The target is a DUF1905 domain-containing protein from Nocardioides.

Target sequence: MESAAAGGEPDGGGTWEFEAEPWPYETGSWVFVTLPEDVDEEVRLLSGPRRGFGSVRVEVSCGSSTWSTSVFPSADGFVLPLKAAVRRAELLEVGSPARFTLRLL

Starting nanobody, numbered sequentially along the chain: QVQLQESGGGLVQAGGSLRLSCAASGNTSSILALGWYRQAPGKEREFVAAILGEGITNYADSVKGRFTISRDNAKNTVYLQMNSLKPEDTAVYYCASEDGKYWGQGTQVTVSS

All structures and outcomes here are computed predictions, and none has been tested by experiment.

The first variant, A33P+L52M+E54P, alters the binder's CDR1 and CDR2. A33 rests against target F53 and F72, L52 against target W30, F32 and F72, and E54 lies on target Y25 and W30 while hydrogen-bonding to T27. The modelled interaction is essentially unchanged, and the starting design remains the baseline. M52 trades target W30 for P81, P33 keeps only target F53, and P54 only target Y25. Binder I56 gains target F72 and S74, so gains may offset losses.

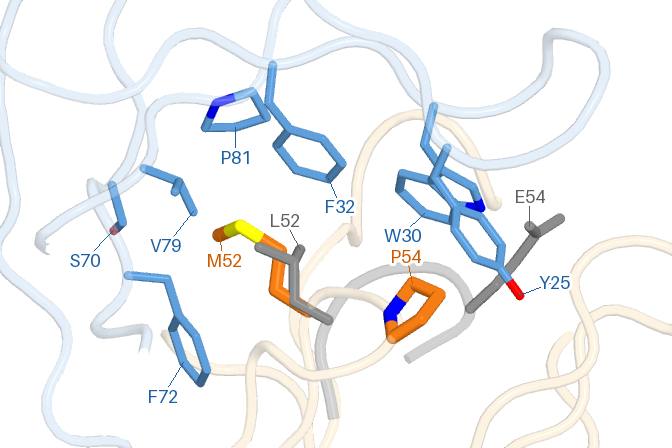
L52M and E54P near target Y25, W30, F32 and F72, with old side chains in gray, new ones in orange and target residues in blue. The close-ups each come from a single predicted structure, whose polar contacts are dashed; the discussion ignores those that don't recur across predictions.

L52D+G53T+S97L replaces the same leucine, a CDR2 glycine that grazes target W30, and a CDR3 serine that grazes target F53. The modelled interaction gets much weaker, with no reliable placement of the binder. Burying a charged aspartate among aromatic rings is a plausible cause, although the other substitutions may contribute.

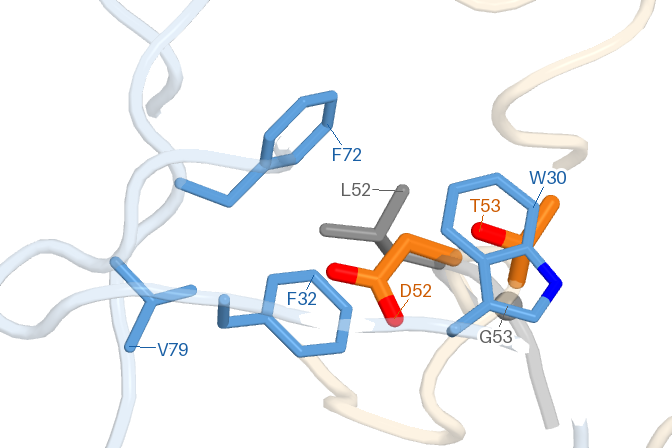
L52D and G53T laid onto the baseline pose, beside target W30, F32 and F72.

L34F+L52V+E54L changes CDR1 residue L34, at the edge of target F53, along with the two CDR2 side chains that meet target W30. The result is a weaker modelled interaction. F34 stays peripheral, V52 loses target W30, and L54 only brushes target Y25 and E26, without the bond to T27. Reduced coverage of the target's aromatic loop residues probably explains the decline.

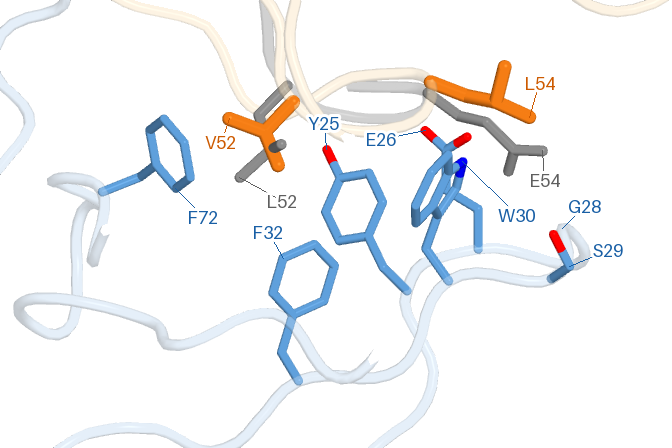
E54L and L52V with target Y25, E26, W30, F32 and F72.

In A50M+G53V+E98V, the glycine is replaced together with CDR2 residue A50, which touches target F53, and CDR3 residue E98. This glutamate lies against target F53 and F72 and hydrogen-bonds to target S55 and S70. The modelled interaction weakens sharply, and the binding mode becomes uncertain. Valine cannot form those side-chain hydrogen bonds, and methionine may crowd target F53.

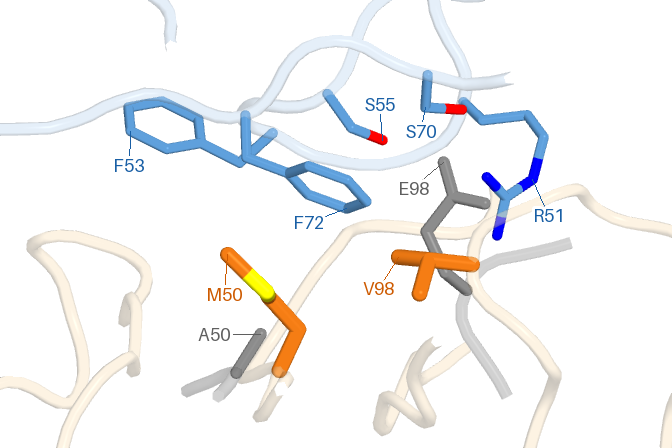
E98V and A50M near target F53, S55, S70 and F72.

L32S+L52F+E98G pairs changes at L52 and E98 with one at CDR1 residue L32, which contacts target W30, F72 and P81. Here too the modelled interaction is far weaker and no dependable pose emerges. All three original side chains meet target F72, so shrinking two and enlarging the third probably spoils the fit around that ring.

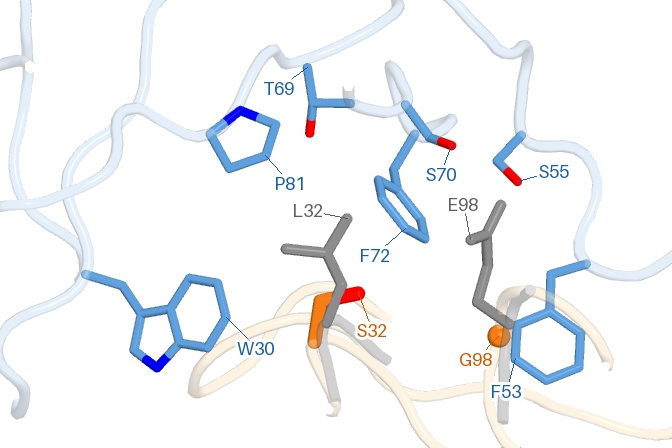
L32S and E98G laid onto the baseline pose, with target W30, S55, S70, F72 and P81.

L32M+E54Y+E98W exchanges a leucine on target W30 and F72 and the two glutamates bonded to target T27, S55 and S70. The modelled interaction becomes much weaker, leaving the complex poorly defined. Added bulk apparently does not make up for the glutamates' polar contacts, though no single substitution can be blamed.

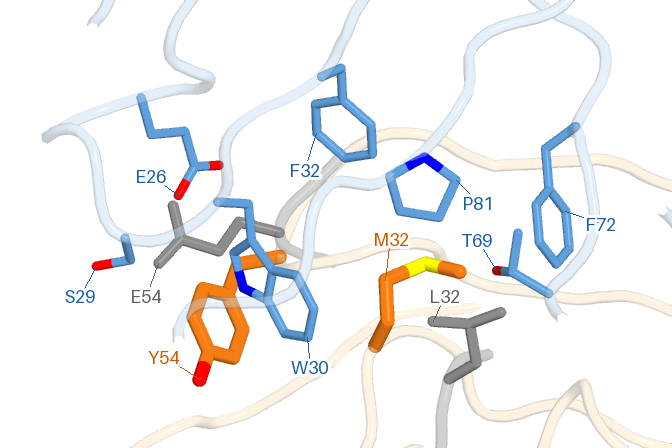
E54Y and L32M near target E26, W30, F72 and P81.

L32S+A33P+E98G acts on three binder residues that border target F72. A large weakening of the modelled interaction follows, without a trustworthy pose. Because A33P was tolerated in the first variant, suspicion falls mainly on the loss of the leucine and glutamate side chains.

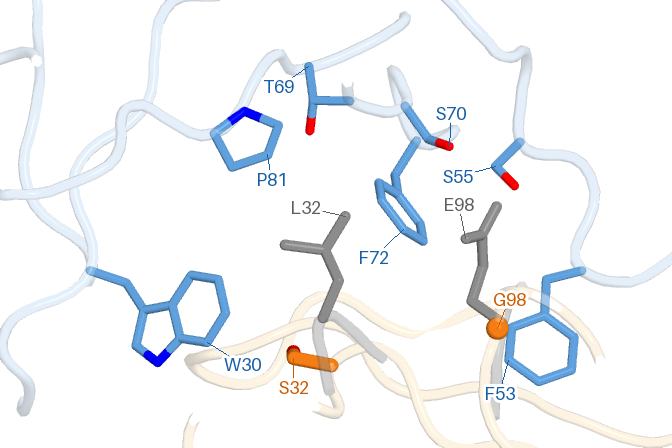
L32S and E98G laid onto the baseline pose, among target W30, F53, S70 and F72.

L32D+L52P+E54P replaces three binder residues that share target W30. The modelled interaction gets weaker. D32 forms salt bridges with target R57 and K83 but gives up the leucine's hydrophobic contacts. P52 retains only target F72, P54 lies on target Y25 and W30, and binder I56 loses target Y25. The new charge pairs seem insufficient to repay the lost packing.

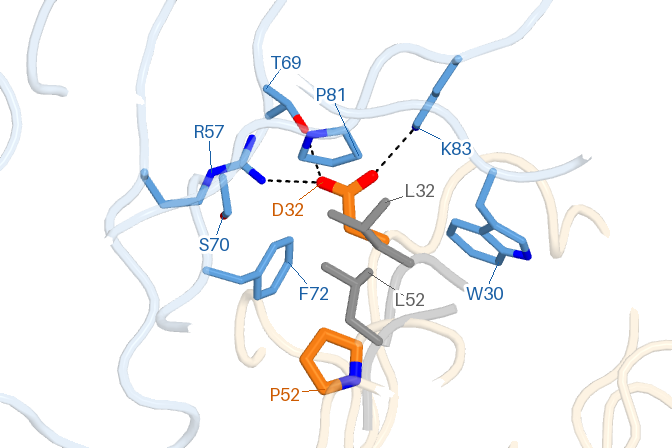
L32D and L52P with target W30, R57, F72, P81 and K83.

L34M+E98G combines a change at the margin of target F53 with removal of the side chain bonded to target S55 and S70. The modelled interaction is greatly weakened, and the binder has no convincing position. Since L34 contributes little contact, the missing glutamate is the likelier cause, although it is not tested alone.

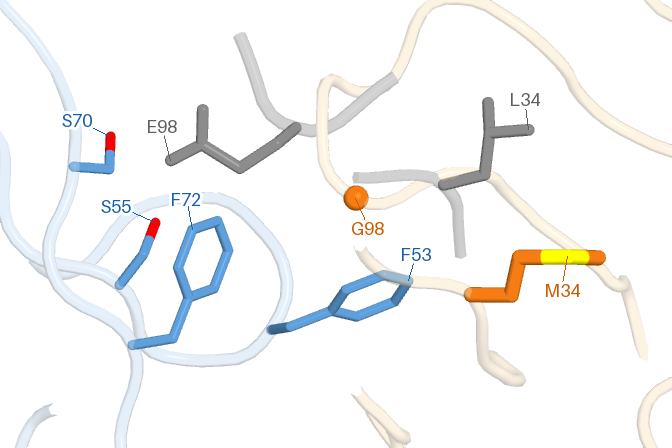
E98G and L34M beside target F53, S55, S70 and F72.

L34M+G53R+G55I takes the same methionine and replaces two CDR2 glycines: G53, close to target W30, and G55, whose backbone hydrogen-bonds to target Y25. Again the modelled interaction gets much weaker and the pose is unresolved. Large side chains may distort this turn or collide with the target.

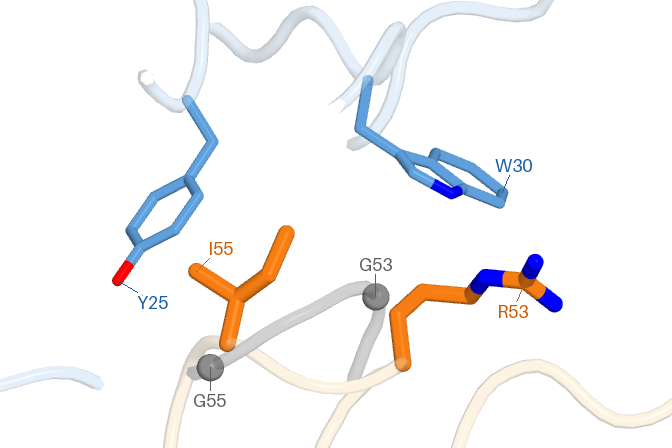
G55I and G53R next to target Y25 and W30.

A33I+A50W+I56M alters both binder alanines that touch target F53, as well as CDR2 residue I56, which meets target Y25 and F32. This gives a far weaker modelled interaction and no credible complex. The small alanines probably leave room for the target's F53 ring, which isoleucine and tryptophan would take away.

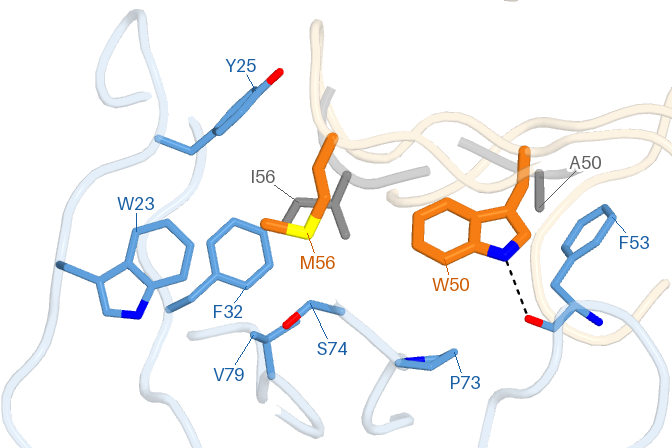
I56M and A50W near target Y25, F32, F53 and P73.

L52P+E54P+K101R changes the CDR2 pair facing target Y25, W30, F32 and F72, plus a CDR3 lysine with no persistent target contact. The modelled interaction weakens. P52 keeps only target F72, P54 rests on target Y25 and W30, and R101 stays clear. Binder R71 and N73 gain target W30, but binder I56 and N58 lose target Y25 and P73, respectively. Since E54P also occurred in a neutral variant, the short reach of P52 is the more likely liability.

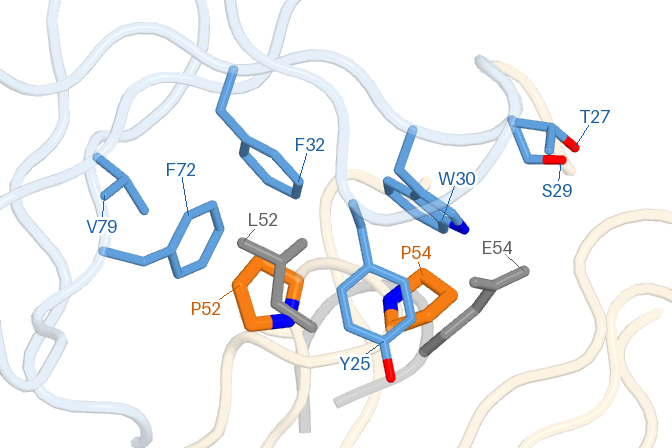
E54P and L52P with target Y25, W30, F32 and F72.

L52I+I56L+S97L swaps the isomeric CDR2 residues touching target F32 and replaces the serine near target F53. The modelled interaction comes out weaker. I52 loses target W30, L56 preserves its predecessor's contacts, and L97 remains marginal. The hydrogen bond to target S55 passes from binder E98 to D99. Either the altered CDR2 shape or this CDR3 rearrangement could be responsible.

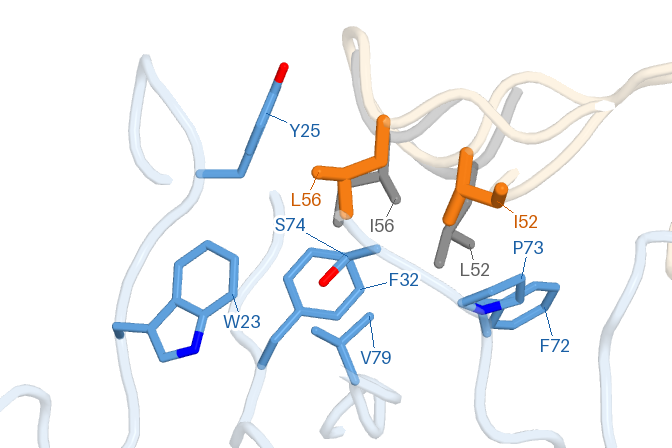
I56L and L52I beside target Y25, F32, F72 and P73.

L32I+G35E changes the leucine against target W30, F72 and P81 and a CDR1 glycine that skims target F53. The modelled interaction gets far weaker, with no well-supported pose. A glutamate may bring unwelcome bulk and charge close to target F53, but an effect of isoleucine's different branching cannot be excluded.

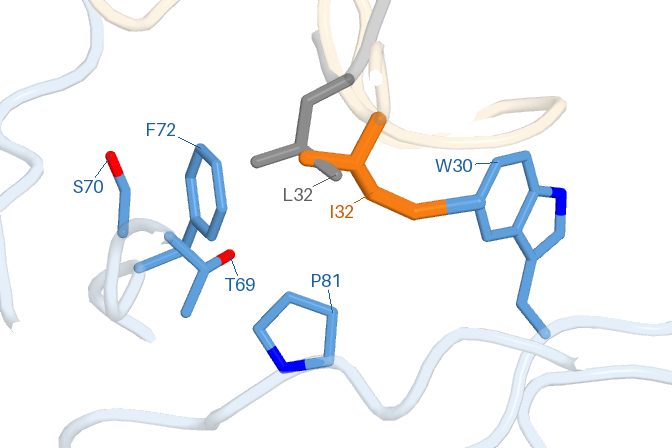
L32I with target W30, F72 and P81.

L52V+G53P replaces the leucine on target W30, F32 and F72 and the adjacent glycine, which makes only slight contact with target W30. The modelled interaction gets stronger, and this variant becomes the baseline. The pose shifts: V52 now meets target F53, F72 and P73, while P53 lies against target Y25, F32 and F72. Binder S29 and N58 gain hydrogen bonds involving the backbone, to target W30 and G52 respectively, although a few other contacts are lost. Proline may stiffen the turn while offering a compact nonpolar surface, which would distinguish it from threonine, valine and arginine here. It arrives with L52V, however, so the gain belongs to the pair.

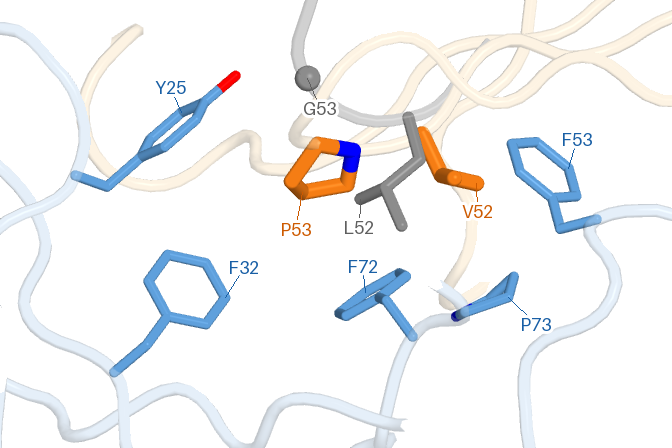
L52V and G53P with the old binder laid onto the new pose, near target Y25, F32, F53, F72 and P73.

On this baseline, V52L+E54M+S97T changes the valine on target F53, F72 and P73, the serine at the edge of target F53, and E54, which now touches target W23 and Y25 and makes a backbone hydrogen bond to Y25. The modelled interaction strengthens, and all three substitutions are carried forward. L52 keeps the valine's partners and T97 remains peripheral, whereas M54 extends to target F32 and V79 as well as W23 and Y25. Filling this hydrophobic patch is the likeliest benefit, apparently outweighing lost hydrogen bonds to target E26 and G52.

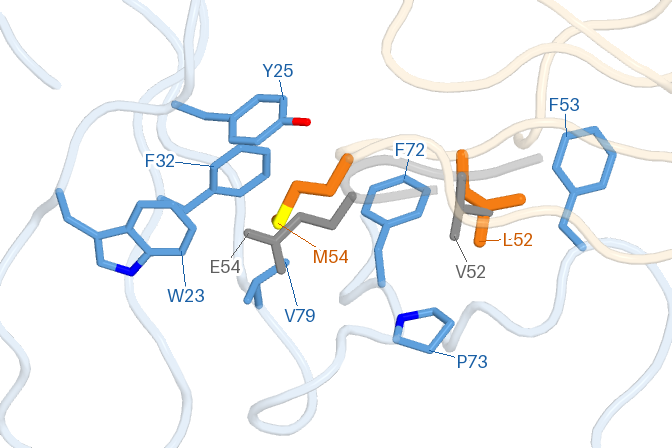
E54M and V52L among target W23, Y25, F32, F72 and V79.

L52P+P53G+M54P rewrites the CDR2 stretch that now spans the target from F53 and F72 to W23 and V79. The modelled interaction is much weaker, so the baseline is kept. P52 touches only target F72, G53 merely grazes target W30, and P54 lies on target Y25 and W30. Binder L32 also loses target W30 and P81. The loop's contacts match those of the earlier variants with prolines at 52 and 54, suggesting that the position of the proline matters more than rigidity alone.

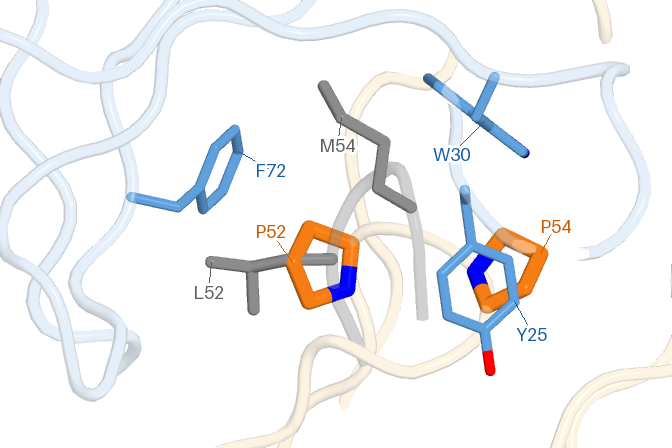
M54P and L52P with the old binder laid onto the new pose, beside target Y25, W30 and F72.

L34E+L52M+M54F changes the peripheral leucine near target F53, the leucine on target F53, F72 and P73, and the methionine on target W23, Y25, F32 and V79. A stronger modelled interaction results, making this the baseline. E34 stays marginal and M52 keeps the same partners. F54 retains the hydrophobic patch, adds target S74 and makes a backbone hydrogen bond to target Y25, while binder N58 moves its hydrogen bond from the backbone of target F53 to that of G52. An aromatic ring probably suits this aromatic patch, though its contribution is not isolated.

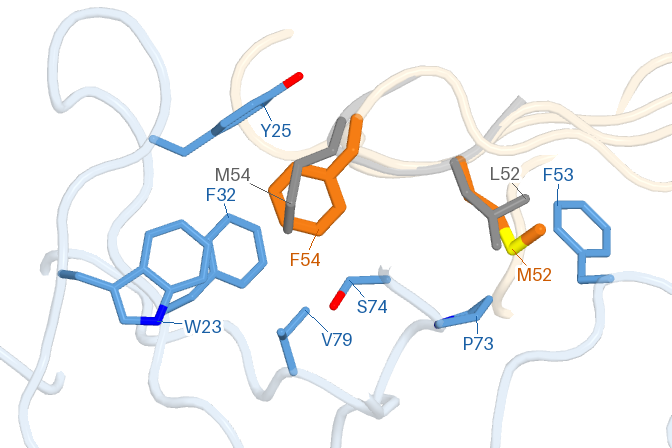
M54F and L52M with target W23, Y25, F32, F53, S74 and V79.

This last variant is the best overall. It differs from the start by L34E+L52M+G53P+E54F+S97T, and its modelled interaction is far stronger, with a confidently predicted interface.

Final sequence: QVQLQESGGGLVQAGGSLRLSCAASGNTSSILAEGWYRQAPGKEREFVAAIMPFGITNYADSVKGRFTISRDNAKNTVYLQMNSLKPEDTAVYYCATEDGKYWGQGTQVTVSS

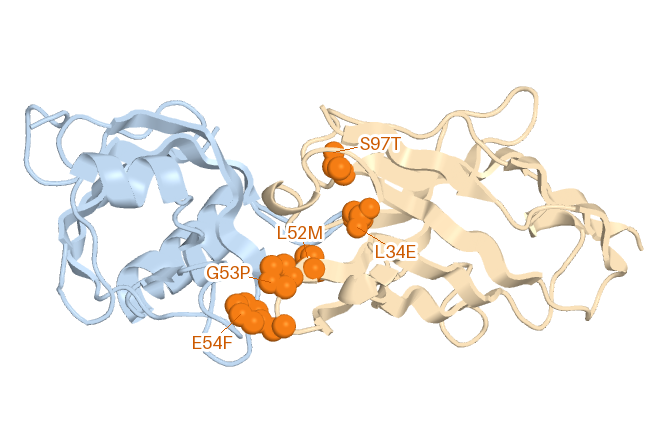
The final complex, with the target in pale blue, the binder in pale orange and side chains that differ from the start as orange spheres.

The predictions favor a binder that covers the target's aromatic residues with closely fitted nonpolar side chains. In CDR2, this means methionine or leucine at 52 against target F53, F72 and P73, proline at 53 against target F32 and F72, and phenylalanine or, perhaps less effectively, methionine at 54 in the patch formed by target W23, Y25, F32 and V79. The preference at 54 appears to depend on the shifted pose, since variants with leucine or tyrosine there fared worse before the shift.

The predictions also favor keeping binder L32 on target W30, F72 and P81, and small residues at binder 33 and 50, which surround target F53 together with framework residues Y37 and F47. Binder E98 appears to be the main polar anchor through target S55 and S70, as every variant lacking it loses a defined pose, though always alongside other substitutions. Binder S29 and N58 supply further hydrogen bonds, while binder 34 and 97 make little direct contact. Best avoided, on this combined evidence, are proline or aspartate at binder 52, branched or long side chains at 53, added bulk at 33, 35, 50 or 55, and trading the hydrophobic contacts of L32 for salt bridges.